Researcher: The target is the probable transcription termination protein NusA from Archaea, possibly one domain of it: MRKVVLDTKTMQTIALFEKQTRAAIKDCIVTDDQVVFIVEEGEIAKAIGKGGSNVRELERRLRKRIRVIEFSPTLERFVLNVISPLEVKSIRVDGDKVFLDAKDLKTRGLLIGRGASNLRFFESIIKRYYPIEELRVS

The starting antibody Fv is: VH: EVQLVQSGAEVKKPGASVKVSCKASGYFFLFYDIHWVRQAPGQGLEWIGGIDPRYGVRVYRRKFQGRVTMTADTSTSTVYMELSSLRSEDTAVYYCARILFDGSNPVWGQGTLVTVSS VL: DVQVTQSPSSLSASVGDRVTITCRSSQSSLDEDGYNYLSWYLHKPGKAPQLLIYEASKRASGVPDRFSGSGSGTDFTLTISSLQPEDFATYYCMQNLETPYTFGQGTKVEIK

Backbone model:
């Protein structure tokens, strides 16, 4: 099971997020071009802020794009939160694999992304909390 | 390459509505805001509002509040701007633009002329 | 809302002239970390606006060295060191620190 890794840069980013939003944060992933915040259940609206004000301010301060994802204690709900606002007709869990049935062909393409880059990104977020082997789009 | 392609010119009567489309390509549509800017004849550039398709957030300039609606269709990577209760002073070229948080690397649509005349 | 005001509203100049356009913001465009959120655009009839300068002083990719931006806080300047035939256009400053984003009223640069 993968644990959250907290270095100095990540801890500083968490502190800025908490100061700006006052939302309860669960996890923070800092990459070269974006920051992903995972917030506790029920905290997403506070994290985003009225009119998106908190996200915009965080983008200015961090000089990176921001993604905010609401944690869920159920796998299916968390998967939906990770891929939001992309829509699926259904989610099927079969052993360690999760299968997404995309709403239409265009959504399927967006879920996968260039060279499966979006799909791998979503998968990496889910794997931080759930012991899945693979995320697939049917 | 990053592109924004807008729908064609429109002619409308006062009191009608117009809906202009802006189709995005070449980037991950959900990660970036789309803004709308217009220029009426003989006037400067005027920001109308913006939409963040990631979270469904919309912000409008106060003078357009109640008359403008911006929507996004993630399945087609398209943003729409609808302006209702049209007046002759709404005659303008309407642009969509992807404007980054620091102002760098903007991408502009080609513009859509909307003419409001009796 | 933040208002931005340009000066002059128009000017006449010859090729080779040095041109200076100023922009004043009703509130500081400077954030806590020292970044100024003020851009300069060039606009010609029938074309989309073209970015020249962002963050007050950073030249956009592909923009010639004759364009420079300066200033901080509330007072900003666009300078064209040696005006070229393609530079006759209308220039706008825009603040993008906070919504609603706002443009100056424009400065039309005309051939003398």

Modeller: All structures and binding effects here are predictions from computed interfaces, and none is measured.

Researcher: Numbering each chain sequentially, with H: for heavy, L: for light and no prefix for the target, what does H:R58P in CDR-H2 do?

Modeller: Predicted affinity is higher, making this the running best. Neither side chain holds a steady target contact, but the pose shifts. H:D33 gains a salt bridge to R65 and H:L30 a backbone hydrogen bond to it, while losses include the bridge from L:D33 to R61. Proline may act indirectly by constraining the loop.

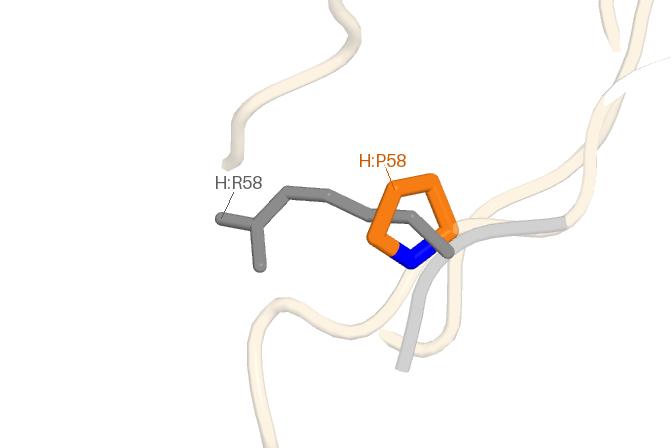
H:R58P, with the old binder laid onto the new pose, has the old side chain gray and the new orange, and no target residues (blue in close-ups) near enough to draw. In every panel, a dashed line is a polar contact in that particular model; a bond that most other predictions lack is treated as absent in the text.

Researcher: What about H:Y55T in the same loop?

Modeller: It is computed to be strongly unfavorable, so tyrosine stays. Its ring lies against I48, G51, G52 and V55, a patch threonine is probably too small to cover. The variant has no reliable pose, so its contacts are unknown.

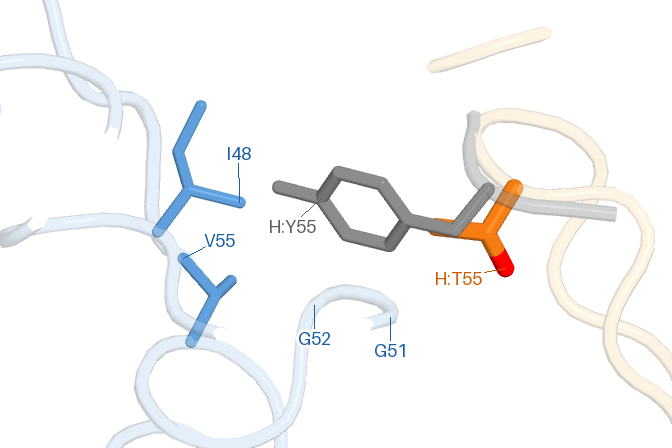
H:Y55T is shown with I48, G51, G52 and V55.

Researcher: And H:R54L, next door?

Modeller: Predicted affinity is much lower, and the edit is dropped. Arginine, although near the positive R56 and R65, forms a salt bridge with E59 and a hydrogen bond to the I66 backbone. Leucine rests on R67 and P85 instead, which apparently fails to replace those polar interactions.

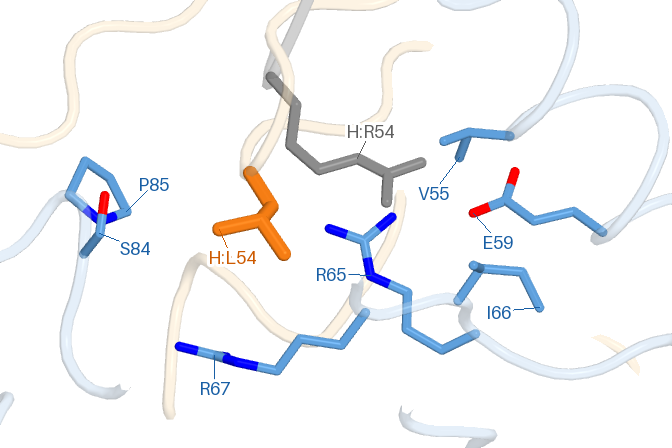
H:R54L is shown with E59, R65, I66, R67 and P85.

Researcher: How does H:F28N in CDR-H1 fare?

Modeller: It is computed to be favorable and joins the running best. Phenylalanine lies against R67 and L86, whereas asparagine only grazes N118. The pose moves, bringing H:L30 onto L86 and separating H:D33 and H:D52 from R56. These contacts do not clearly explain the gain.

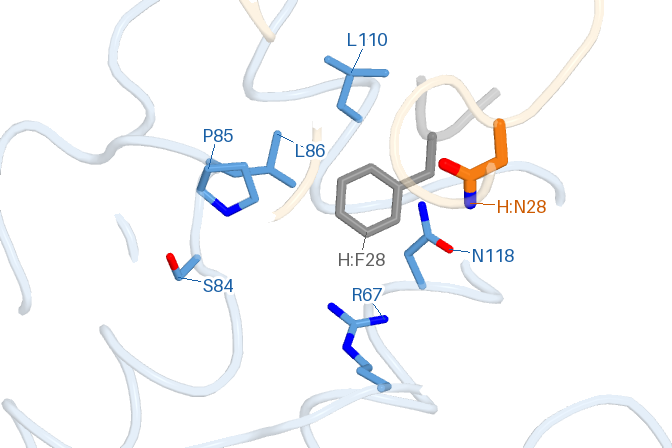
H:F28N is shown with R67, P85, L86 and N118.

Researcher: Back in CDR-H2, what comes of H:V57T?

Modeller: Much lower predicted affinity, so valine remains. Both residues touch G51 and are similar in shape, but threonine swaps a methyl for a hydroxyl, which may be costly to bury. Contacts also rearrange around H:F31 and H:R54, so the cause need not be local.

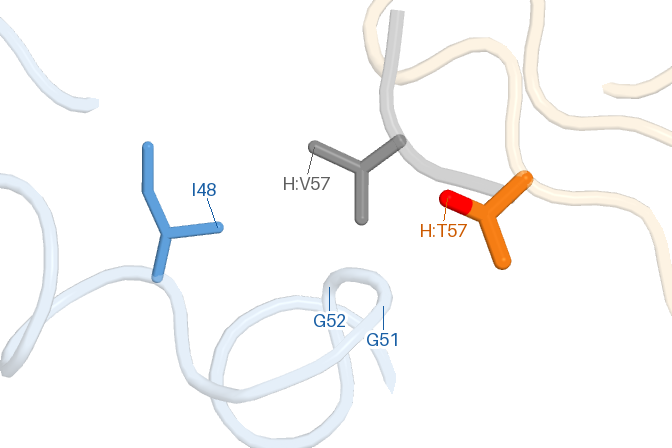
H:V57T is shown with I48, G51 and G52.

Researcher: What happens with L:E32D in CDR-L1?

Modeller: This round is computed to be very unfavorable and is not carried forward. Glutamate forms salt bridges with R60 and R61 despite the nearby E57. Aspartate keeps the charge but has no lasting contact, probably because it is a methylene shorter. The bridges from H:D102 to R63 and L:D33 to R61 also disappear.

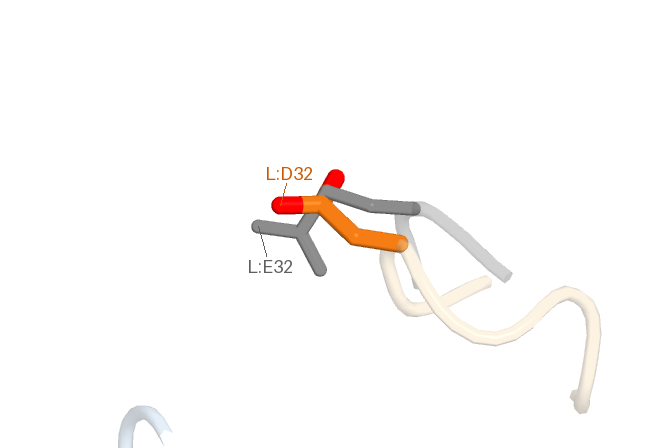
L:E32D is shown with the old binder laid onto the new pose and no target residue near enough to draw.

Researcher: And H:L30I in CDR-H1 together with L:Y101F in CDR-L3?

Modeller: Predicted affinity is lower, and neither is kept. Leucine covers P85 and L86, while isoleucine, branching closer to the backbone, reaches only P85. Removing the hydroxyl of L:Y101 ends its faint contact with R56. Either edit could be responsible.

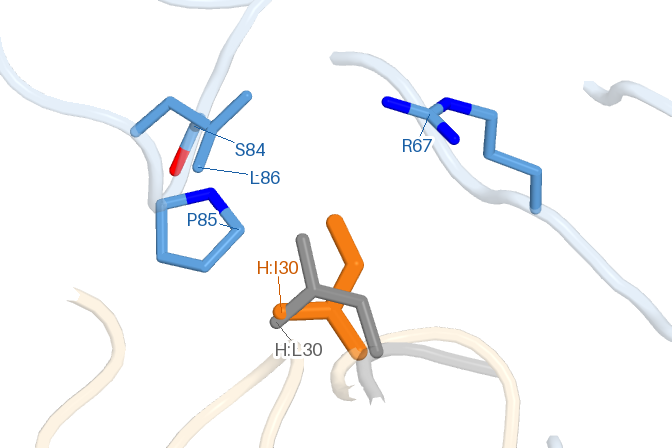
H:L30I is shown with R67, S84, P85 and L86.

Researcher: What does H:V59S do in CDR-H2?

Modeller: It is computed to be unfavorable, leaving the running best unchanged. Valine brushes G51 and R56, while serine has no stable partner. The pose shifts, with H:L30 leaving L86 and H:D33 and H:D52 pairing with R56. Valine may help position the loop, though the contacts give no clear answer.

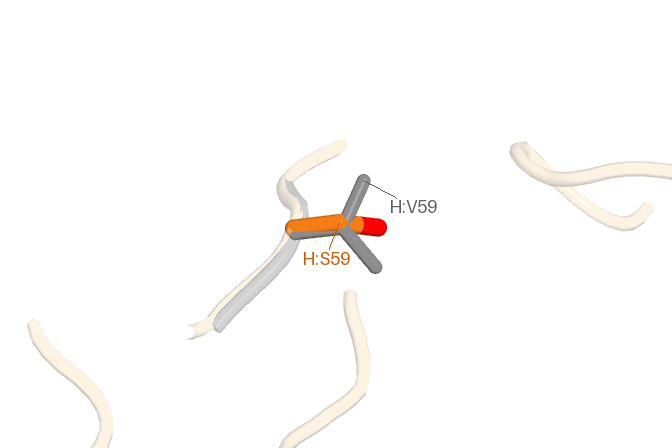
H:V59S is shown with the old binder laid onto the new pose and no target residue within drawing range.

Researcher: How about H:D52Y, also in CDR-H2?

Modeller: Predicted affinity is much higher, and this becomes the running best. Aspartate hardly reaches V55. Tyrosine lies against V55 and E59 on a target helix and hydrogen-bonds to E59, while H:D33 gains a salt bridge with R56. The ring plausibly fills unused space, and its hydroxyl should suit the acidic E59 better than another negative charge does.

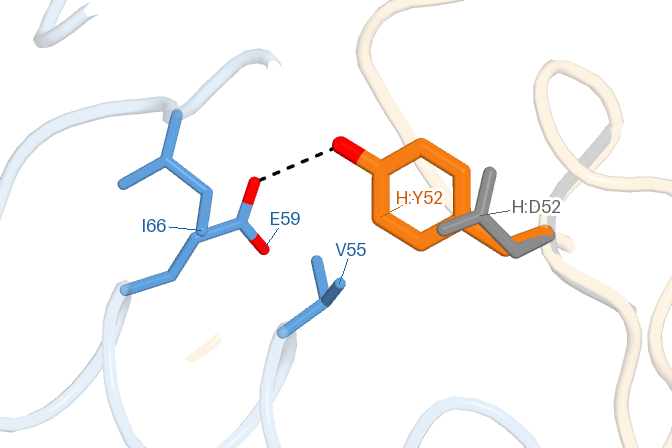
H:D52Y is shown with V55, E59 and I66.

Researcher: What is the result of H:V57L?

Modeller: Predicted affinity is lower, so valine stays again. Leucine keeps the G51 contact and adds I48, so extra contact alone is no guarantee. Taken with threonine, this suggests a preference for a side chain that is both compact and nonpolar.

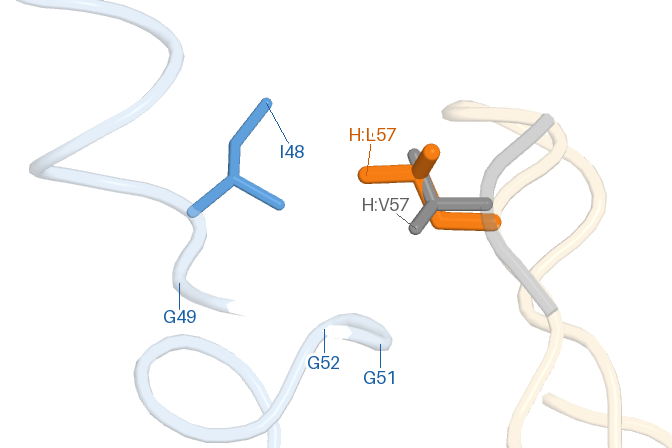
H:V57L is shown with I48, G49, G51 and G52.

Researcher: And L:E55Y in CDR-L2?

Modeller: That is computed to be highly unfavorable, and glutamate is retained. Its salt bridge with R63 becomes a hydrogen bond from neutral tyrosine. L:D33 switches from R61 to R63, and L:E32 loses its bridge to R60. A negative charge here seems to support the wider network of charge pairs.

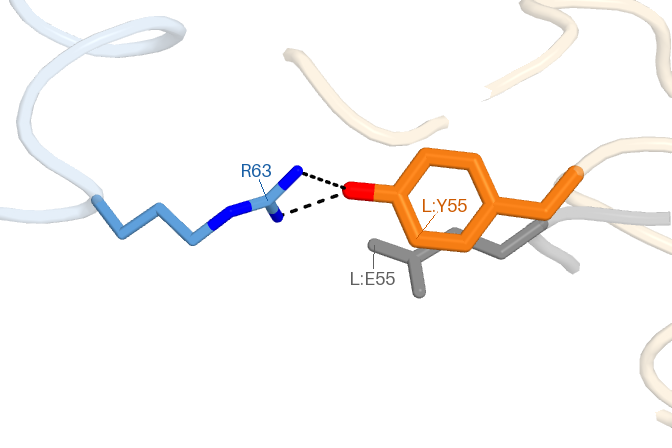
L:E55Y is shown with R63.

Researcher: In CDR-H2, what does H:R54W give?

Modeller: Far lower predicted affinity, so it is set aside. In the running best, arginine now lies against R67 despite their like charges. Tryptophan removes that repulsion and touches R67 and P85, so the contacts do not account for the loss. The earlier E59 bridge is already absent, and so cannot be the whole reason arginine is preferred.

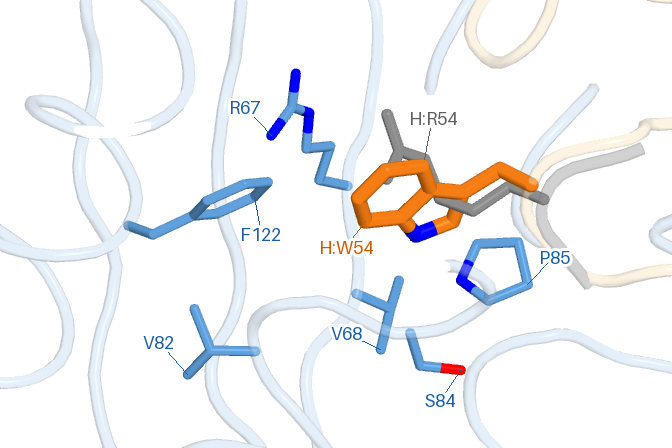
H:R54W is shown with R67, V68, P85 and F122.

Researcher: What about H:R54E combined with H:F101D in CDR-H3?

Modeller: The pair is computed to be strongly unfavorable and is discarded. H:E54 forms a salt bridge with R67, but H:D101 gives up the ring's contact with R63 and sits near the negative E59. L:E32 also loses its bridge to R60. Lost packing and repulsion are plausible causes, but this round cannot separate the edits.

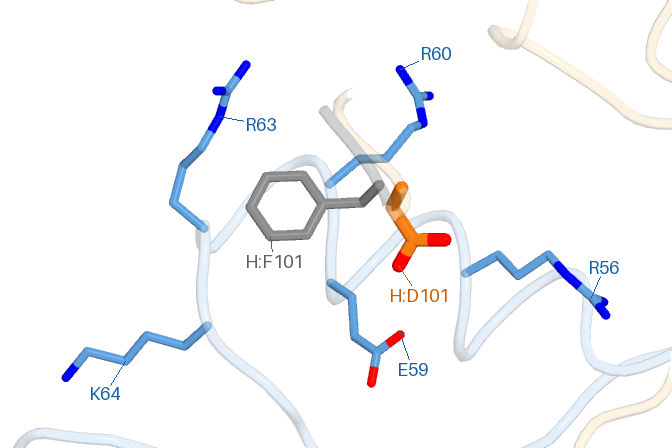
H:F101D is shown with E59, R60 and R63.

Researcher: How do H:F31D and H:D33E fare together in CDR-H1?

Modeller: Predicted affinity is higher, and both enter the running best. H:D31 keeps phenylalanine's contact with R65 and adds salt bridges to R65 and R67. H:E33 preserves the bridge to R56, while H:Y52 loses its packing against E59. Better charge matching may explain the gain, though neither edit is assessed alone.

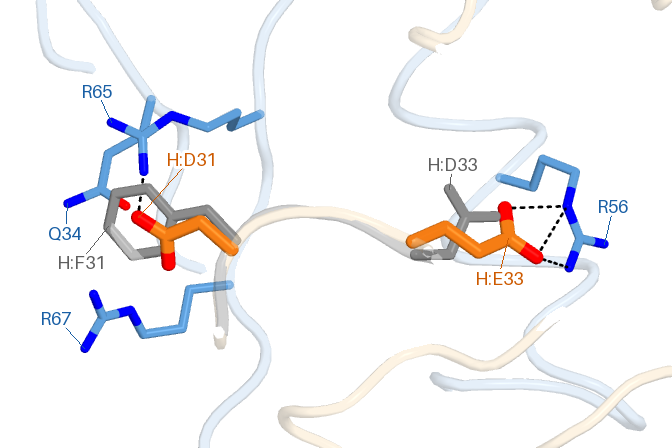
H:F31D and H:D33E are shown with Q34, R56, R65 and R67.

Researcher: And L:D33Y in CDR-L1?

Modeller: Predicted affinity is essentially unchanged, so the running best keeps aspartate. Its salt bridge with R61 gives way to tyrosine resting on that residue, and L:E32 stops packing there. The gains and losses may roughly cancel.

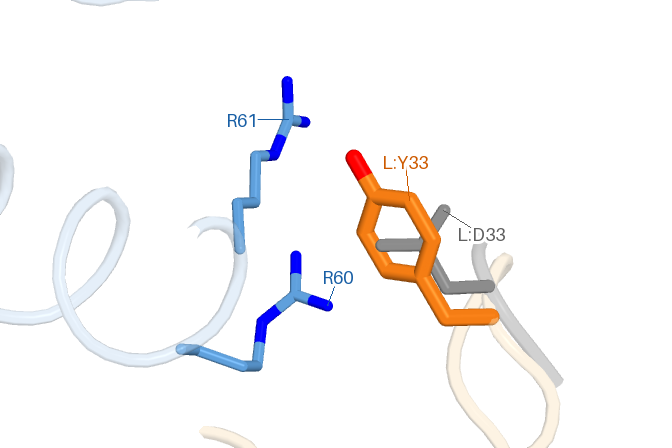
L:D33Y is shown with R60 and R61.

Researcher: Which design ranks highest overall?

Modeller: The one carrying H:F28N, H:F31D, H:D33E, H:D52Y and H:R58P, with a confidently modelled interface and much higher predicted affinity than the start: VH: EVQLVQSGAEVKKPGASVKVSCKASGYNFLDYEIHWVRQAPGQGLEWIGGIYPRYGVPVYRRKFQGRVTMTADTSTSTVYMELSSLRSEDTAVYYCARILFDGSNPVWGQGTLVTVSS VL: DVQVTQSPSSLSASVGDRVTITCRSSQSSLDEDGYNYLSWYLHKPGKAPQLLIYEASKRASGVPDRFSGSGSGTDFTLTISSLQPEDFATYYCMQNLETPYTFGQGTKVEIK

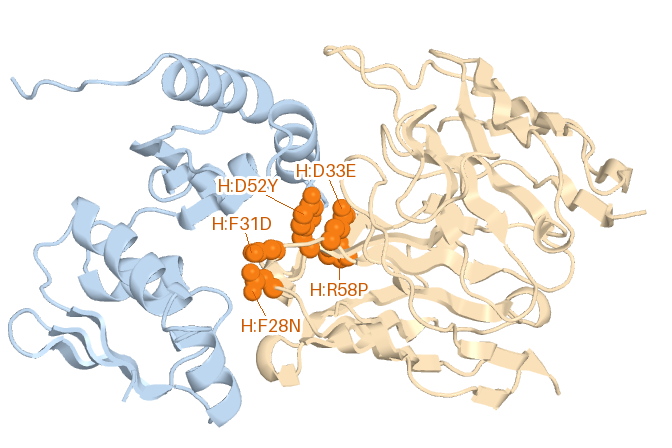
The whole final complex has the target in pale blue, the binder in pale orange and side chains that differ from the start as orange spheres.

Researcher: What does this target want from a binder?

Modeller: The predictions favor acidic side chains placed to reach its arginines: L:E32 for R60 and R61, L:E55 and H:D102 for R63, and, judged as a pair, H:D31 for R65 and R67 with H:E33 for R56. L:D33 is more tolerant, accepting tyrosine.

They also favor aromatic rings, with H:Y52 on the helix bearing V55 and E59, and H:Y55 over I48, V55 and V68. Compact, nonpolar H:V57 and H:V59 suit the surface around G51. H:L30 on P85 and L86 and H:F101 on R60 and R63 add packing, though their support comes only from paired edits. H:P58 and H:N28 appear to help indirectly, and H:R54 is preferred for reasons that remain unclear.

The predictions argue against shortening L:E32, neutralizing L:E55, shrinking H:Y55, making H:V57 polar or larger, or putting a hydrophobic residue in place of H:R54. Added acids also call for care, because E59 sits among the target's arginines.